Designing a minibinder against a calcineurin-like phosphoesterase

The target is a calcineurin-like phosphoesterase domain-containing protein from Bacteroidota.

Target sequence: MIAGKTKFLCLNTNALESDYSNPVPDFSFIEQERQKDITRFEQTVVVMHARPTSDQFNNNVASVFQYSIKQFPNLLYCTNGHDHIYQKEDIFKDGIIYYGTPNIGKRQFLIFTITKDHYTHELVSY

Starting binder: MRIYTIDFGDKVYPIPVKDEEESEEESIENARKIIEVGEEEIDEYLKEGDFDEDDVEIIQNEN

Folding the sequences together gives this model.
Amino acid sequence: MIAGKTKFLCLNTNALESDYSNPVPDFSFIEQERQKDITRFEQTVVVMHARPTSDQFNNNVASVFQYSIKQFPNLLYCTNGHDHIYQKEDIFKDGIIYYGTPNIGKRQFLIFTITKDHYTHELVSY
Amino acid sequence: MRIYTIDFGDKVYPIPVKDEEESEEESIENARKIIEVGEEEIDEYLKEGDFDEDDVEIIQNEN
């Protein structure tokens, strides 16, 4: 998804869905998306299900995943689905923060405010 | 530009805010409406805005 010169790269990262025909994470898909629409966005946000270090993430490829997403123009932050838990972590100590989003069952969500090369976030309860 | 980030349980959705001048109270109310409409209607919500629709479903498998 591209909105306001930001590409939102939405990835399946649930390793339980992986097989020989459908690898998860799909690095071929990530590379294809990196080459698409290169004039339509200036910065990138990654959206995923399981984050690196999660038991549902294929942690054998965590460093390859990190490298692959960092090839996108100006990666600002990542978001992930962590059931019931808001989290904020610079997982690889590289300045890229992974924000765990609580689900709607907790009556919570995140708002991100994005400007060029900058963002802020807010946890909202309703 | 503001982005709602909502986890419906199986997917996290980045949803661009249509009105950049909306207040915090308006943001909460609008997000509640999106949540009430449900995950299946997000594509229609995004078609109503000035967004590129082609990239909404990049997640390969739900199972």

Every structure and binding outcome here is computed rather than measured.

We begin with Ile6→Val + Asp7→Leu + Gln60→Met, which presumably makes the binder far inferior to the running best, our starting design. In the binder's first strand, Val6 still touches target Phe109. Leu7 keeps the backbone hydrogen bond to target Ile104 and spreads toward Gly81 and His84, while Met60 finds no lasting partner. A greasy leucine may suit that polar patch poorly.

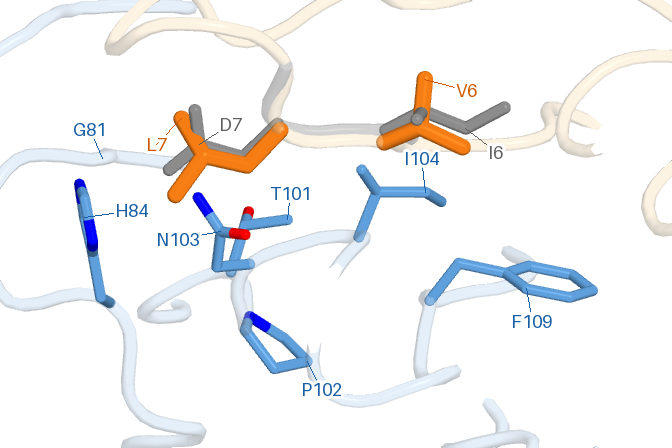
Asp7→Leu and Ile6→Val near target His84, Asn103 and Phe109, with old side chains gray, new ones orange and target residues blue. The close-ups each come from a single predicted structure, whose polar contacts are dashed; only those that persist from model to model count as bonds in the text.

With Met1→Gln + Asp55→Gly + Asn61→His in place, the binder roughly matches the running best in predicted binding. Gln1 gives up packing against target Ala3 and Phe8 but keeps its backbone bond to Ile114. Gly55 removes a negative charge near target Asp37, so a loss and a gain may cancel.

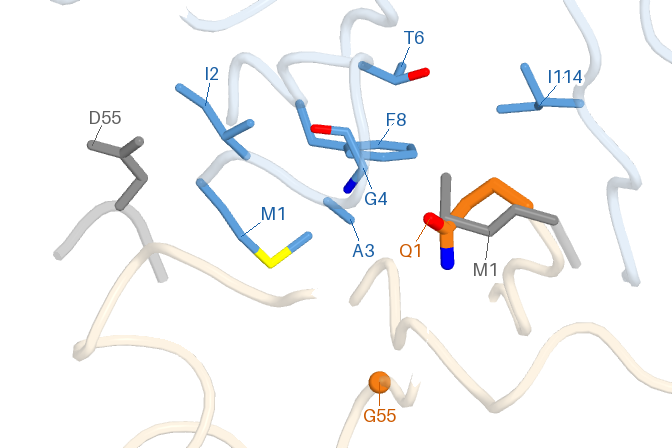
Met1→Gln and Asp55→Gly, with target Ala3, Phe8 and Ile114.

Incorporating Ile3→Leu + Phe8→Asn + Gly9→Ala is expected to reduce affinity. Leu3 touches more of the target, but Asn8 offers target Ile104 a small polar group in place of a ring. Binder Tyr4 and Thr5 also lose packing, so the first strand may sit less snugly.

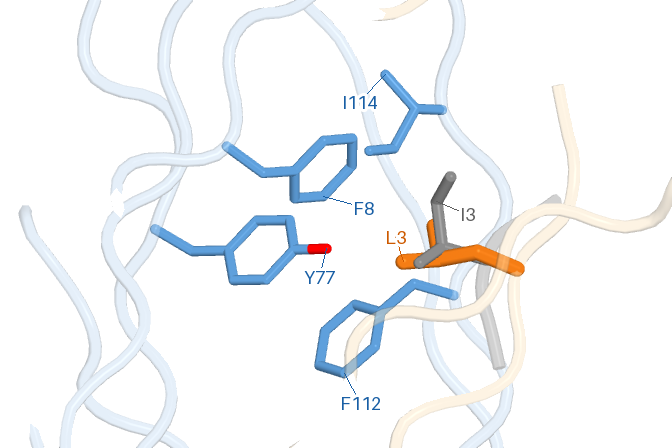
Ile3→Leu among target Phe8, Phe112 and Ile114.

As for Ile3→Met + Asp7→Glu + Pro16→Val, the binder ends up binding far worse in the prediction. Ile3 and Asp7 normally pair with the target's backbone, and Pro16 rests on target Met1 and Ala3. The mutant has no reliable placement, so we cannot read a cause from its contacts.

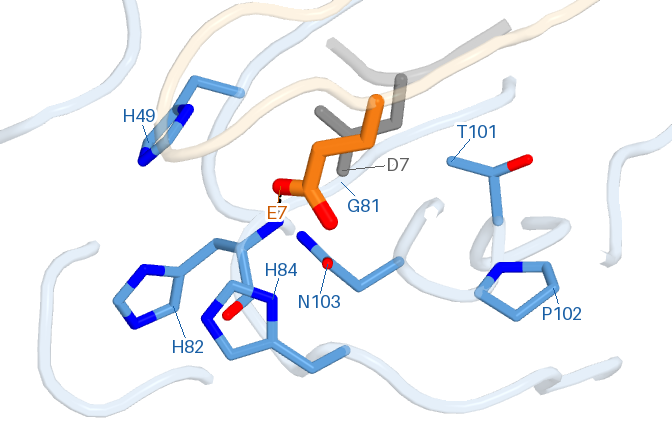
Asp7→Glu with target His49, His82 and His84.

Next, Ile3→Thr + Asp7→Arg + Gln60→Asp presumably leaves the binder far inferior to the running best. Again its position is uncertain. Threonine offers less hydrophobic surface to target Phe8 and arginine reverses the charge near target Asn103, but either explanation is conjecture.

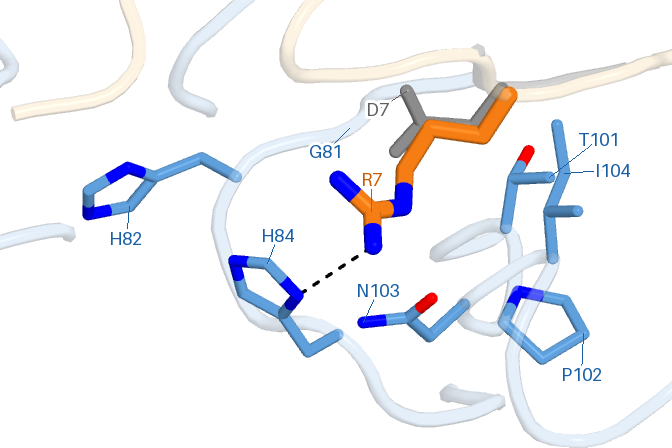
Asp7→Arg with target His82, Asn103 and Ile104.

With Phe51→Ala + Asp52→Trp + Ile59→Phe, the binder is predicted to do about as well as the running best. Neither loop position, 51 or 52, holds the target, and Phe59 only grazes target Cys10, as isoleucine did. Binder Gln60 picks up target Leu11 and Phe29, with no evident benefit.

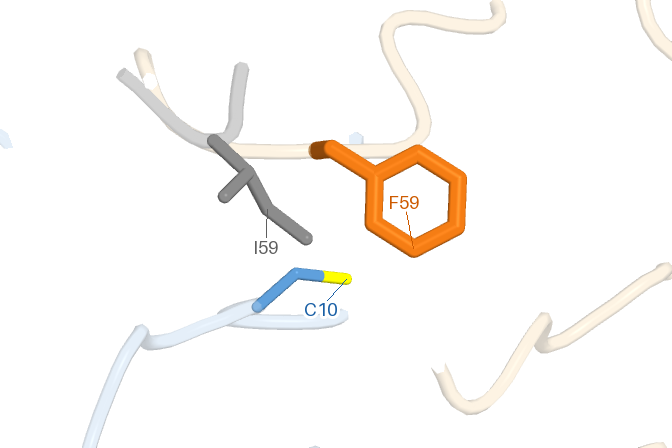
Ile59→Phe beside target Cys10, with the old binder overlaid on the new pose.

Incorporating Ala31→Leu + Leu46→Phe + Asp55→Leu should leave computed affinity about unchanged. From the first helix, Leu31 reaches target Tyr126 as well as Phe109, but binder Arg32 and Ile6 lose those same partners. Phe46 stays on target Met1, and Leu55 has no stable contact. The packing seems merely redistributed.

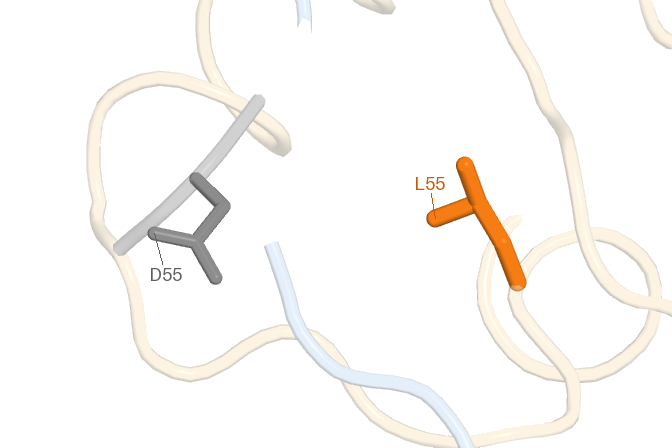
Asp55→Leu, with the old binder overlaid on the new pose and no target residue close enough to draw.

As for Ile6→Val + Ile59→Val + Gln60→Met, the binder ends up binding better in the model, and this becomes the running best. Val6 slips off target Phe109, but look at the third strand. Where Ile59 hardly reached the target, Val59 forms backbone bonds with its Phe8 and Cys10 and packs against Lys7, Leu9, Phe29 and Glu33. Met60 settles on target Cys10, and binder Arg2 gains a salt bridge to target Glu122.

Valine favors strands, and its smaller size may let this one dock. Our first mutant shared two of these mutations, so the contrast points to valine at 59, keeping Asp7, or both.

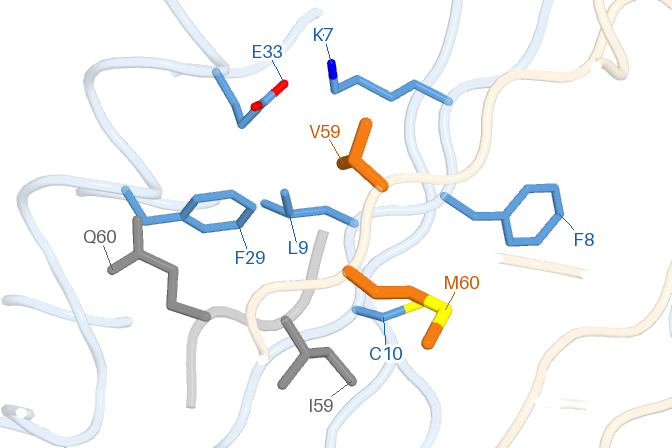
Ile59→Val and Gln60→Met along target Lys7 to Cys10, with the old binder overlaid on the new pose.

In terms of binding the target, Asp10→Ser + Ala31→Val + Asp55→Gly presumably makes the binder superior to the running best, and we carry all three forward. These positions keep their respective contacts with target His49, Phe109 and Thr6, while binder Glu24 and Ile28 gain packing on target Val124. Valine may seat the helix better, and shedding two negative charges may help, but we cannot separate these effects.

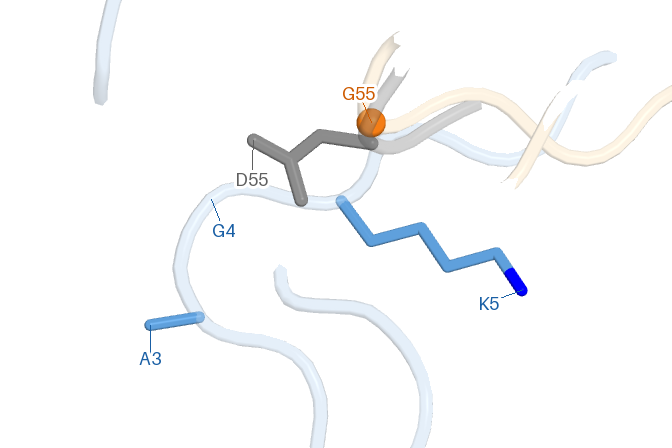
Asp55→Gly beside target Ala3, Gly4 and Lys5.

With Asp7→Leu + Arg32→Lys + Val56→Ile in place, the binder is predicted to fall far short of the running best. Lys32 remains near the like-charged target Arg107, and Ile56 stays on target Phe8. Asp7, however, has been hydrogen bonding to the backbone of target His82. Leucine's side chain cannot, and its extra packing apparently does not compensate.

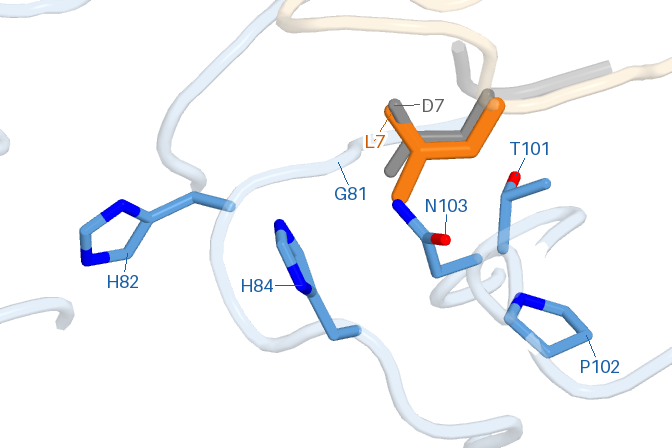
Asp7→Leu among target Gly81, His82 and His84.

Incorporating Arg2→Glu + Asp7→Glu + Ile58→Tyr is expected to reduce affinity sharply. Glu2 loses touch with target Thr113, while Tyr58 stays on target Phe8. Glu7 keeps the charge and bonds to target His49 and His84, but the backbone bond to Ile104 disappears. Its extra length may pull the strand out of place.

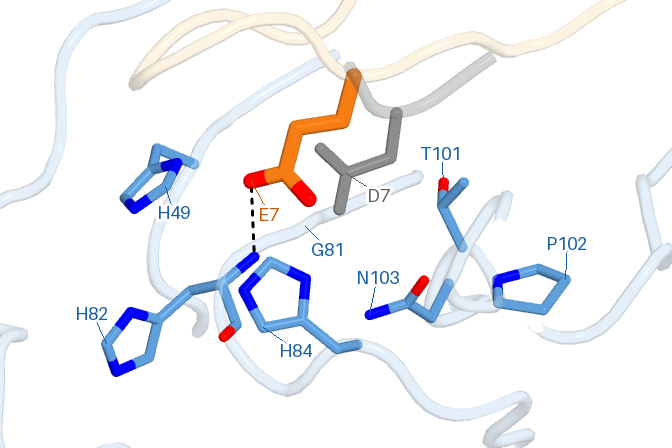
Asp7→Glu with target His49, His84 and Asn103.

As for Ile3→Phe + Tyr4→Lys + Gly55→Ser, the modelled binder ends up binding worse. Phe3 adds target Ile114 to its contacts, Lys4 moves from target Ile111 to Phe109, and Ser55 keeps its backbone bond. Losing tyrosine's cover over Ile111 may be the cost, along with the broken salt bridge from binder Asp52 to target Lys5.

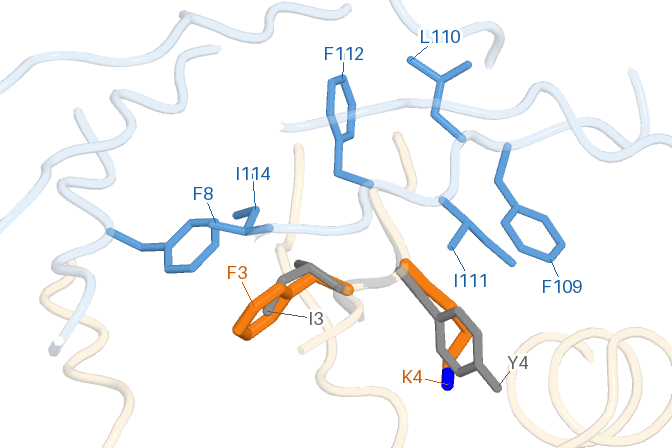
Ile3→Phe and Tyr4→Lys with target Phe8, Phe109, Ile111 and Ile114.

Now Ser10→His + Val12→Leu + Glu57→Tyr presumably makes the binder inferior to the running best. His10 loses the hydrogen bond to target His49, though Leu12 extends beyond target Val47 to Thr79, Asn80 and Thr101. Tyr57 gives up glutamate's salt bridge to target Arg40 and its backbone bonds to Thr6 and Phe8, which probably loosens the third strand.

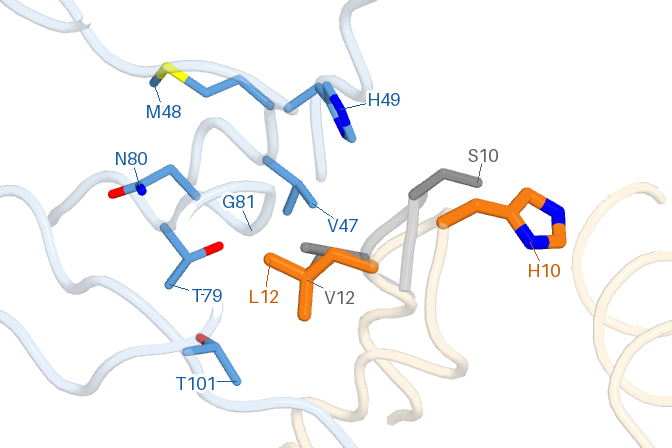
Val12→Leu and Ser10→His near target Val47, His49 and Asn80.

With Asp7→Arg + Gly55→Ser + Asn61→His, the binder is expected to underperform the running best by a wide margin. Arg7 bonds to the backbone of target His82, Asp83 and Thr101, but the binder shifts, and positions 55 and 61 let go of target Thr6 and Cys10. His61 was tolerated earlier, when that position had little contact to lose.

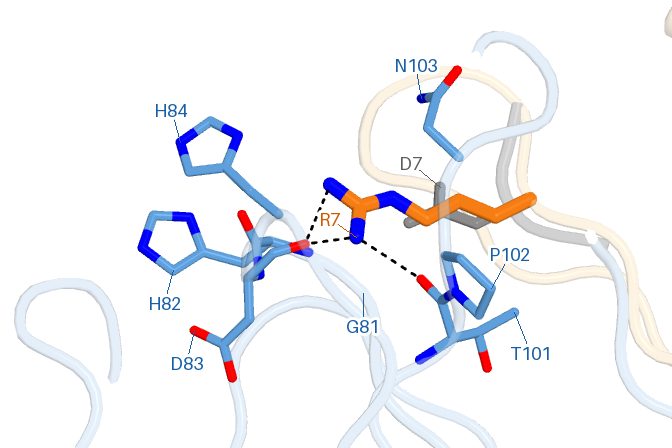
Asp7→Arg with target His82, Asp83 and Thr101.

Incorporating Phe8→Met + Glu24→Gly + Asn61→Gly will greatly reduce predicted affinity. Met8 only brushes target Ile104, Gly24 leaves target Val124, and Gly61 releases target Cys10 and Phe29. The binder moves, plausibly because three separate supports weaken together. Glycine also tends to destabilize a helix such as the one holding position 24.

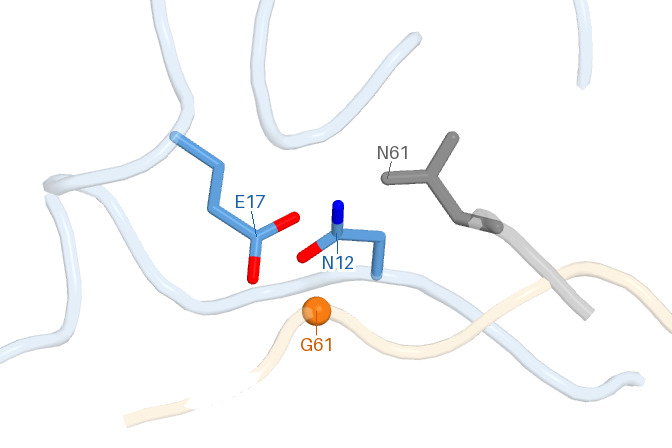
Asn61→Gly near target Asn12 and Glu17, with the old binder overlaid on the new pose.

As for Arg32→Leu + Asp52→Ser + Gly55→Ala, the binder ends up with weaker computed binding. Leu32 removes the charge near target Arg107 and takes over target Tyr126 from binder Ile28. Ala55 keeps its backbone bond, but Ser52 cannot form the salt bridge to target Lys5, which may outweigh the relief.

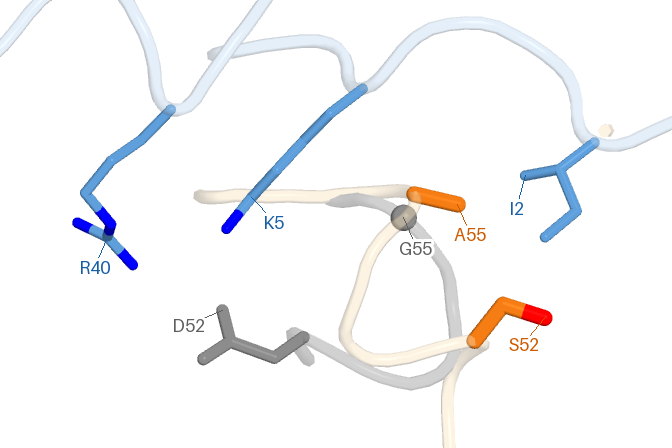
Gly55→Ala and Asp52→Ser near target Ile2, Lys5 and Arg40.

For binding the target, Met1→Leu + Phe8→Trp + Met60→Glu presumably makes the binder far inferior to the running best. Leu1 still pairs with target Ile114, and Trp8 still meets target Ile104. Glu60 abandons target Cys10, however, and binder Gly55 and Val56 lose their contacts too. A charge at this hydrophobic spot may peel the third strand away.

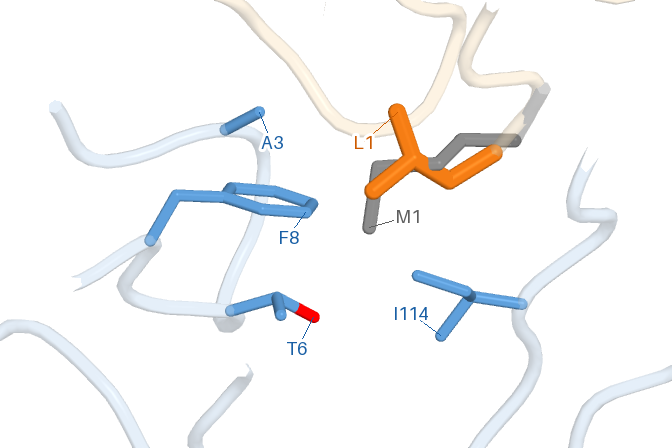
Met1→Leu among target Ala3, Phe8 and Ile114.

With Asp7→Asn + Ile35→Tyr + Val56→Tyr in place, the binder underperforms the running best in the prediction. Asn7 bonds to the backbone of target Thr101 instead of His82, and Tyr35 stays on target Ile104. Tyr56 leaves target Phe8, perhaps for lack of room, and the binder shifts, losing its backbone bonds to target Thr6.

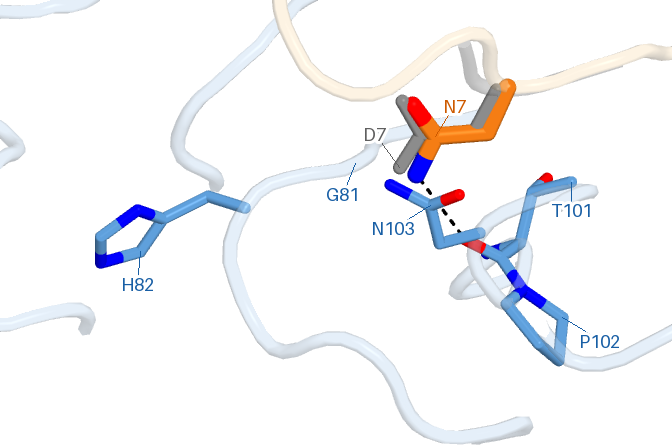
Asp7→Asn near target His82, Thr101 and Asn103.

The best design overall therefore carries Ile6→Val + Asp10→Ser + Ala31→Val + Asp55→Gly + Ile59→Val + Gln60→Met. It is predicted to bind far better than the start, with a confidently modelled interface.

Final binder: MRIYTVDFGSKVYPIPVKDEEESEEESIENVRKIIEVGEEEIDEYLKEGDFDEDGVEIVMNEN

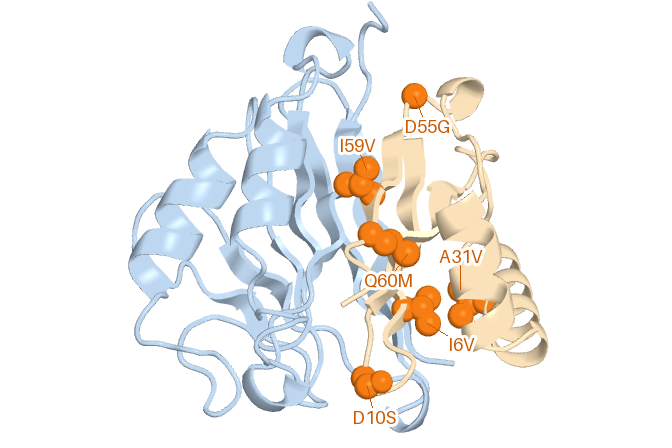
The final complex, with the target pale blue, the binder pale orange and side chains that differ from the start as orange spheres.

So what does this target want? The predictions favor backbone pairing on two fronts: binder positions 1, 3, 5 and 7 along target Ile114, Phe112, Leu110 and Ile104, and positions 55 to 61 along target Thr6 to Cys10. On the first front they favor Ile3 and Tyr4 for hydrophobic packing, a short, acidic Asp7 by target His82, and Phe8 on target Ile104. On the second they favor compact valines at 56 and 59, hydrophobic Met60 and polar Asn61, with Asp52 and Glu57 facing target Lys5 and Arg40. From the helix, nonpolar Ile28, Val31 and Ile35 cover target Phe109, Val124, Tyr126 and Ile104.

Since the mutations always came in groups, these preferences are inferences. Still, every mutant replacing Asp7 or Phe8 in the binder fares worse in the predictions. They also argue against tyrosine at 56 or 57, an acid at 60, and extra side-chain contacts gained at the expense of strand pairing.